# Mutations in a nanobody designed against TraY

Target, the relaxosome protein TraY from Rahnella: MKKKEVRLIVELPMFYDKFLSESSERSFRTKAKEASIRLQDHLNNSLNSIVPDIKKPGVMITLTVGIPMDFNKKLSICAIINAREKSKEASLRIQDHLSRFSGIASIGRRIN

Starting nanobody: EVQLVESGGGLVQAGGSLRLSCVASGITLEGNVVAWYRQPPGNERDWVATIHDDLKVYADSVKGRFTVSRDNAKNTLYLQMNSLEPEDTATYYCWDDDYKIWGQGTLVTVSS

Backbone model:
């Protein structure tokens, strides 16, 4: 049975676009798919973690990121716990993942 | 019409217990991310507890004293509140995150 996906509009500081682009090229994924797998990996490991809101100056980029429904539910719970909008929670988790890991092979298999 | 209706609030002595109910109509709570919030007098609305399927998460201030549960046959969300303290005095609201709807609230007053 095909899992439902939910699409999210995510804004990232331009600062992270370089890391995301380089990572997506190495993995042979689109930037949107790279961001998606990093978000899913982050949610799998850090449901209740406090993700700091580290504001970066500059231009924002926008991505449309699709995730499976079960991860969208996890994201909703995290957004509630952290008192944030879902799109902001997703953005911060992608930023945190990019800042800590140069790549990801699959959910659960991060590359330092 | 889609609505959430809370009940079970009232006046209770410190150390006492109350059970709040939130009955949903026009929507099905099963499978949704549903939560309790509370708004103390003169303060902002604060998150209390969330349930999704078998996952239950609580704010630190209520851990060990409050239990969230759901009866799918009755389409009802519950909050069992034990060892109540005066600081628990608030209007309690239920929230369905999938449908983005609030209940009208039920007042809980905990006296010394």
């Amino acid at each position: 049975m095909k899992k439902k996906e939910v699409r999210l509009i995510v804004e990232l500081p331009m600062f992270y676009d370089k890391f995301l682009s380089e990572s997506s090229e190495r993995s042979f994924r689109t930037k949107a798919k790279e961001a998606s797998i990093r978000l899913q990996d982050h949610l799998n490991n850090s449901l209740n973690s406090i993700v700091p809101d580290i504001k970066k100056p500059g231009v924002m980029i926008t991505l449309t990121v699709g995730i499976p429904m079960d991860f969208n539910k996890k994201l909703s719970i995290c957004a509630i716990i952290n008192a944030r909008e879902k799109s902001k929670e997703a953005s911060l988790r992608i930023q945190d993942h990019l800042s800590r890991f140069s790549g990801i092979a699959s959910i659960g298999r991060r590359i330092n | 019409e889609v609505q959430l209706v809370e009940s079970g609030g009232g006046l209770v002595q410190a150390g006492g217990s109350l059970r709040l109910s939130c009955v949903a109509s026009g929507i099905t709570l099963e499978g949704n991310v549903v939560a309790w919030y509370r708004q103390p007098p003169g303060n902002e609305r604060d998150w209390v507890a969330t349930i999704h399927d078998d996952l239950k998460v609580y704010a630190d201030s209520v851990k060990g004293r409050f239990t969230v549960s759901r009866d799918n046959a009755k389409n009802t969300l519950y909050l069992q509140m034990n060892s109540l303290e005066p600081e628990d005095t608030a209007t309690y609201y239920c929230w369905d995150d999938d449908y983005k709807i609030w209940g009208q609230g039920t007042l809980v007053t905990v006296s010394s």

The site is a mostly helical surface of TraY, where the hydrophobic I77, I80 and I81 lie beside K73 and S76, with the loop residues L47 and N48 nearby. The starting binder covers the isoleucines with V33, W47, H52, V57 and D97. Its G31 backbone and D98 side chain engage target K73, and D97 hydrogen-bonds to target S76.

All structures and binding outcomes here are computed, and none is measured. Residues are numbered sequentially along each chain, not by an antibody scheme.

## G to E at position 31, N to W at 32, D to I at 97

Versus the starting design, this triple mutant of CDR1 and CDR3 is probably the weaker binder. Originally, G31 hydrogen-bonds to target K73 through its backbone, N32 grazes that lysine, and D97 meets target S76 and I80. The mutant cannot be placed reliably, and no single mutation can be blamed.

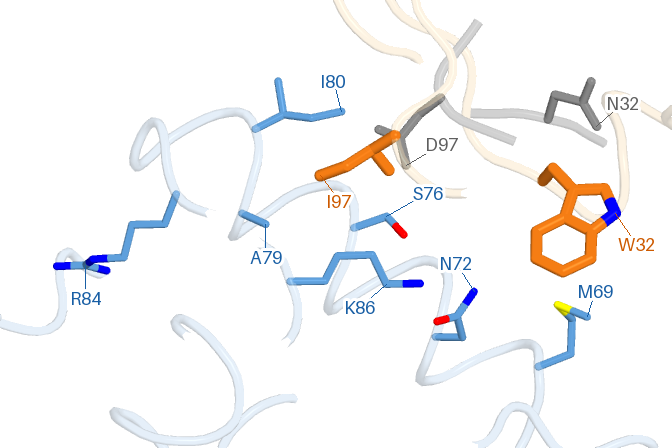
D to I at position 97 and N to W at 32 near target N72, S76 and I80, with old side chains gray, new ones orange and target residues blue. Only one of the repeated predictions is pictured each time, with dashes for its possible hydrogen bonds; the text follows the consensus of the predictions, so the two can differ.

## D to W at position 98

Under D to W at position 98, predicted affinity falls sharply. This CDR3 aspartate forms a salt bridge with target K73, which a neutral indole cannot replace. No dependable complex emerges, suggesting that the charge pair helps anchor the binder.

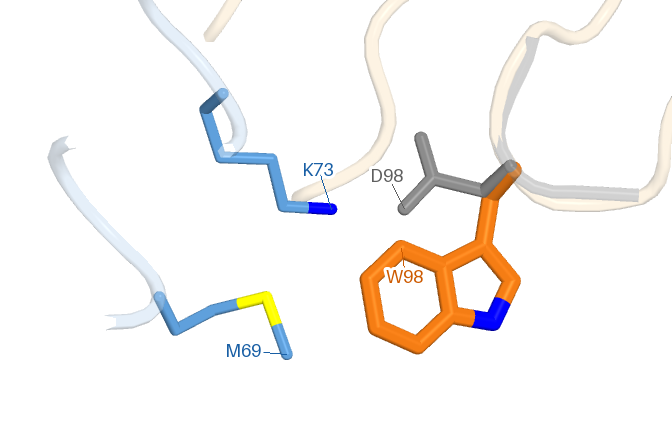
D to W at position 98, overlaid on the earlier pose, with target M69 and K73.

## K to D at position 100

Binding after K to D at position 100 is predicted to be much weaker. K100, in CDR3, only brushes target K86. An acid might seem a better neighbor for that lysine, yet the mutant has no reliable binding mode. The original contact does not explain so large a loss.

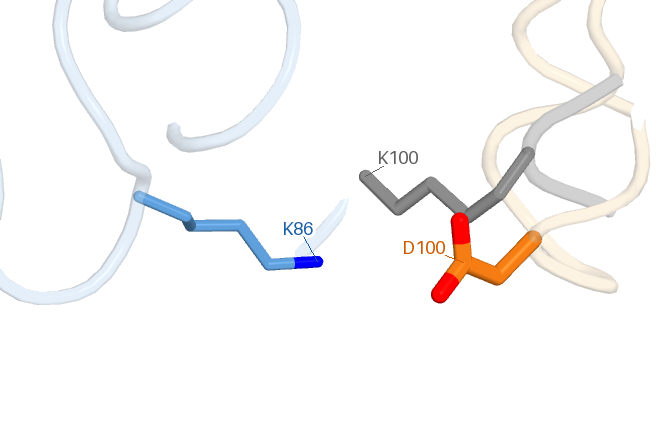
K to D at position 100, with target K86.

## N to F at position 32, L to F at 55, V to T at 57

Versus the starting design, this triple mutant is probably a far weaker binder. N32 in CDR1 lies at the edge of target K73. In CDR2, L55 skims target L47 and I77, while V57 rests against I81. Threonine brings a hydroxyl to that hydrophobic contact and the phenylalanines add bulk, but with no trustworthy pose their effects cannot be separated.

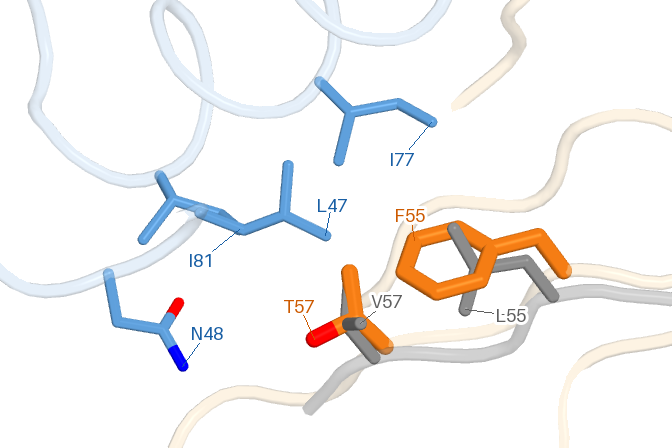
V to T at position 57 and L to F at 55, with target L47, N48, I77 and I81.

## D to K at position 98

Under D to K at position 98, computed affinity drops steeply. The mutation replaces the salt-bridge partner of target K73 with a like charge, and the binder finds no convincing placement. Together with the tryptophan result, this suggests that the negative charge is what matters here.

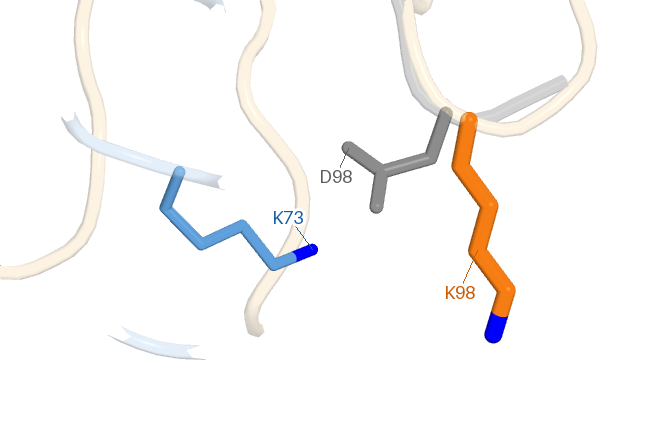
D to K at position 98, overlaid on the earlier pose, with target K73.

## V to W at position 33

Binding after V to W at position 33 is expected to be much weaker. This CDR1 valine sits against target K73 and I77, and the mutant yields no credible complex. The space between the loop and the helix is probably too tight for an indole.

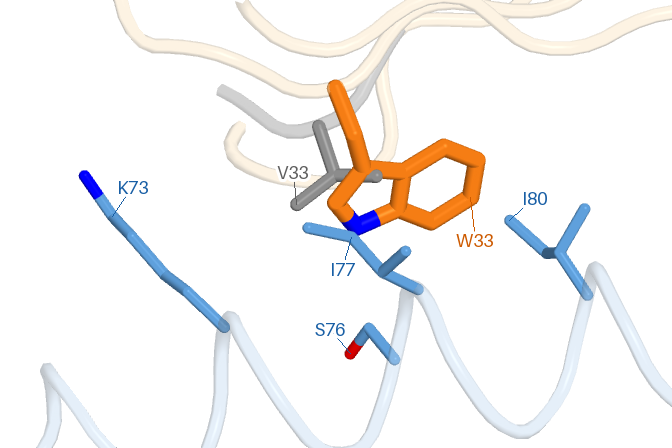
V to W at position 33, with target K73, S76, I77 and I80.

## V to F at position 57

Versus the starting design, the mutant with V to F at position 57 is probably the stronger binder. Valine reaches only target I81, whereas the phenyl ring extends from CDR2 across I77 as well, plausibly burying more hydrophobic surface. This mutant becomes the best design so far.

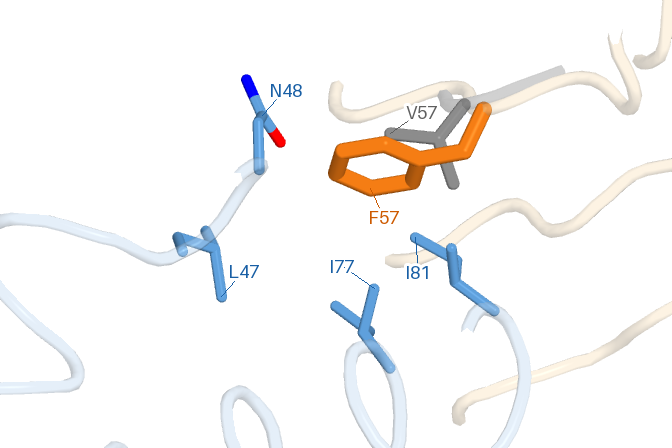
V to F at position 57, with target L47, N48, I77 and I81.

## T to P at position 50

Under T to P at position 50, modelled affinity rises. The CDR2 threonine makes only glancing contact with target I77 and I80, while the nonpolar proline ring settles against I80 and I81. Binder W47, in the framework, gains a hydrogen bond to the I81 backbone, and binder L55 and F57 now lean on target L47. Proline thus appears to improve the seating of its neighbors too. It is carried forward with F57.

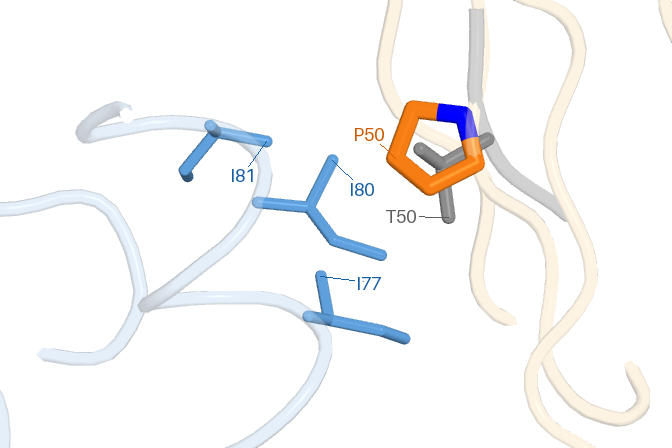
T to P at position 50, with target I77, I80 and I81.

## D to E at position 54

Binding after D to E at position 54 is predicted to be about the same. Neither acid makes lasting contact with the target from this CDR2 position, so the extra length has little to act on. The best design so far keeps D54.

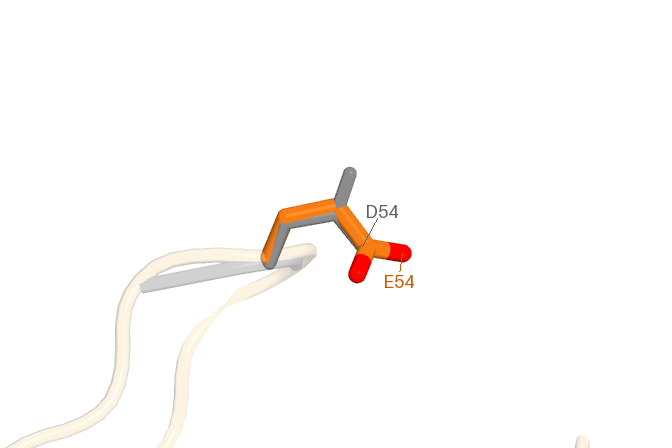
D to E at position 54, with no target residue near enough to draw.

## V to A at position 33, A to V at 35, F to L at 57

Versus the best design so far, this triple mutant is probably a much weaker binder. In CDR1, A33 gives up the valine's contacts with target K73, S76 and I77 and merely grazes I80, while V35 reaches I80 no better than alanine does. L57 keeps target N48 and I77 but loses L47 and I81.

The hydrogen bonds from binder G31 and W47 also disappear, as does the W47 contact with I80. The interface seems to loosen broadly, though each mutation's share is unknown.

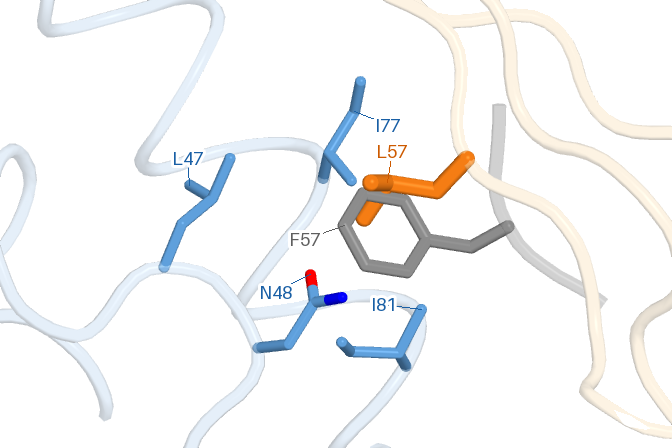
F to L at position 57, with target L47, N48, I77 and I81.

## F to W at position 57

Under F to W at position 57, predicted affinity declines. Phenylalanine by now spans target L47, N48, I77 and I81, but tryptophan retains only I81. The position appears to reward fit over sheer size, with the phenyl ring best matching the space between loop and helix.

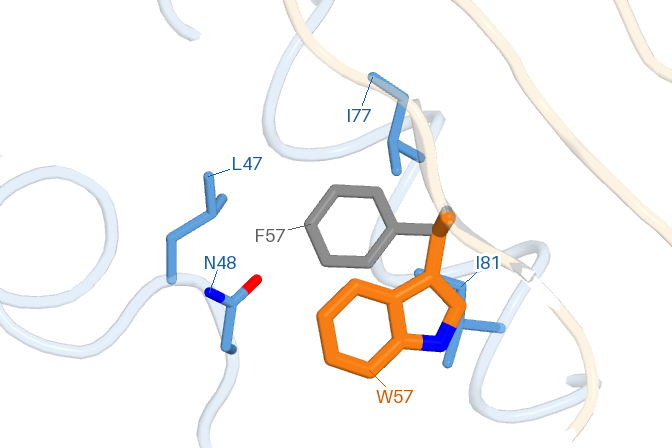
F to W at position 57, with target L47, N48, I77 and I81.

## H to W at position 52, D to E at 53, D to N at 97

Binding after these three mutations is computed to be stronger. In CDR2, W52 keeps the histidine's contacts with target K73 and I77 and adds D70 and K74; a broad indole suits the aliphatic stems of lysines. Position 53 stays clear of the target with either acid. In CDR3, N97 holds on to target I80 but lacks the hydrogen bond to S76, and binder V33 also loses touch with that serine.

The wider reach of W52 is a plausible source of the gain, but no mutant isolates it. All three mutations join the best design so far.

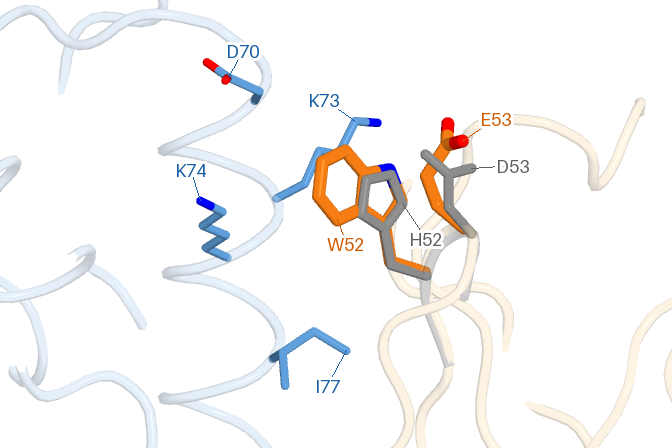
H to W at position 52 and D to E at 53, with target D70, K73, K74 and I77.

## P to T at position 50

Versus the best design so far, the mutant with P to T at position 50 is probably the weaker binder. Proline lies against target I77, I80 and I81, whereas threonine only skims the first two. Binder W47 loses its hydrogen bond to I81, and L55 leaves target L47. A new hydrogen bond from binder N97 to S76 evidently does not compensate, so proline stays.

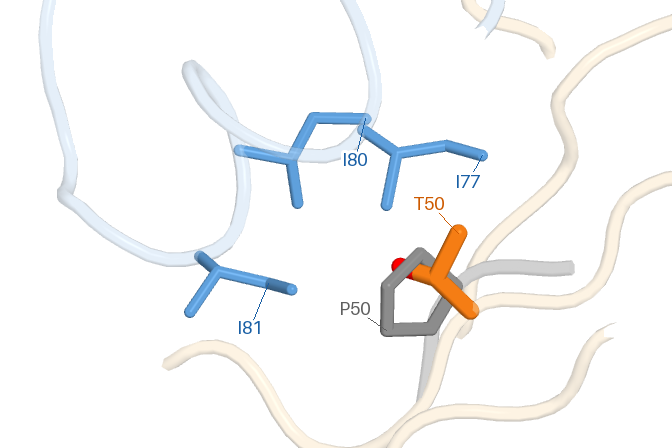
P to T at position 50, with target I77, I80 and I81.

## V to A at position 33

Under V to A at position 33 alone, expected affinity falls a long way. Alanine lacks the branches that valine sets against target K73 and I77, and the complex cannot be modelled with confidence. Since tryptophan also fares badly, the position seems to need a side chain of about valine's size.

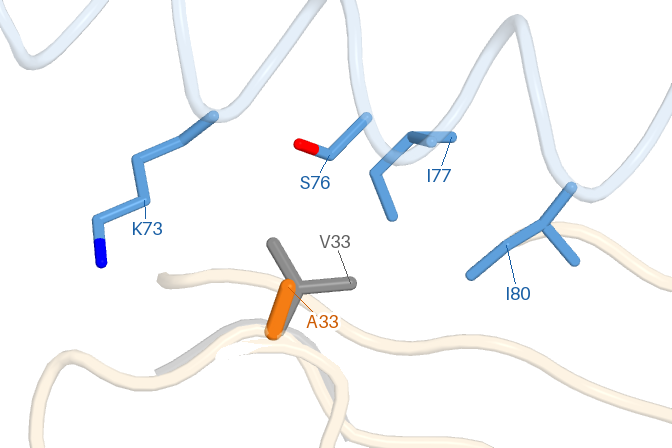
V to A at position 33, overlaid on the earlier pose, with target K73, S76, I77 and I80.

## L to R at position 55

Binding after L to R at position 55 is predicted to be weaker. Leucine nestles against target L47 and I77, while arginine abandons both and brings a positive charge close to K74. Binder W52 loses K74, and P50 loses I81. Repulsion and lost hydrophobic contact probably both contribute.

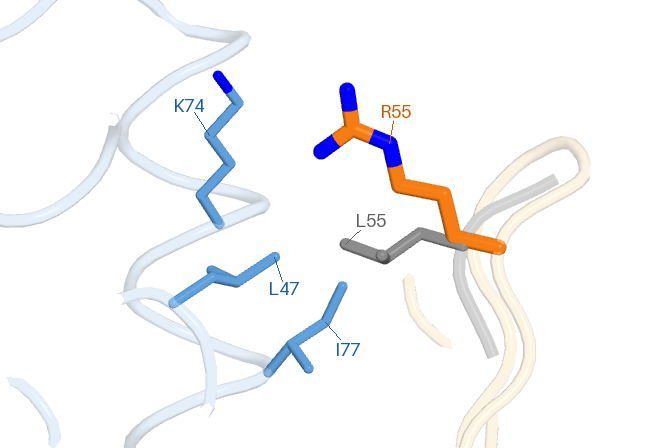
L to R at position 55, with target L47, K74 and I77.

## P to D at position 50, F to I at 57, N to S at 97

Versus the best design so far, this triple mutant is probably a far weaker binder. It puts a charge where P50 meets the target's isoleucines, removes the F57 ring that bridges to the target loop, and shortens the side chain touching I80. Any of these could contribute, and no reliable pose is available to distinguish them.

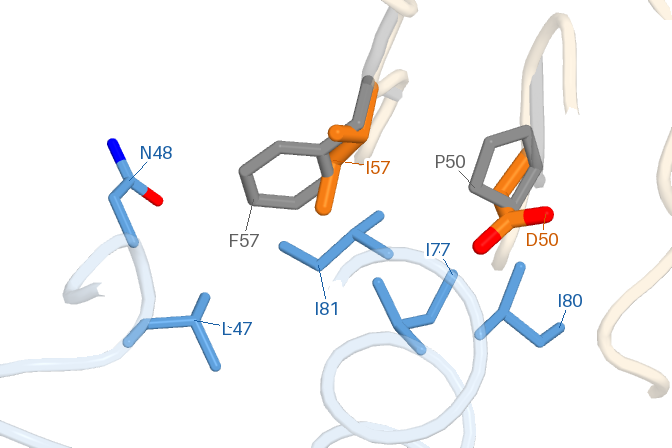
F to I at position 57 and P to D at 50, overlaid on the earlier pose, with target L47, N48, I77, I80 and I81.

## The final design and the target's preferences

The best design overall carries P50, W52, E53, F57 and N97. It is predicted to bind far better than the starting nanobody, and its interface is modelled with confidence.

Final sequence: EVQLVESGGGLVQAGGSLRLSCVASGITLEGNVVAWYRQPPGNERDWVAPIWEDLKFYADSVKGRFTVSRDNAKNTLYLQMNSLEPEDTATYYCWDNDYKIWGQGTLVTVSS

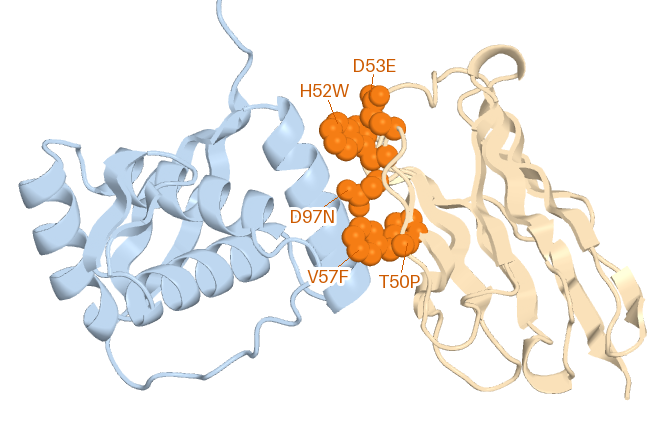
The final complex, with the target pale blue, the binder pale orange and side chains that differ from the start as orange spheres.

The predictions favor closely fitted hydrophobic cover over target I77, I80 and I81, extending to L47 and N48. On the binder, this means valine at 33, proline at 50, leucine at 55 and phenylalanine at 57, supported by the framework W47. Around target K73, they favor aspartate at 98 for the salt bridge, alongside the G31 backbone hydrogen bond. Tryptophan at 52 and asparagine at 97 fit well, though their support comes only from a combined mutant. Position 54 accepts either acid, and the hydrogen bond to target S76 appears dispensable.

The predictions argue against positive charge at 55 or 98, facing the target's lysines, and against tryptophan at 33, 57 or 98. They also disfavor shrinking V33, returning threonine to 50, and replacing K100 with aspartate.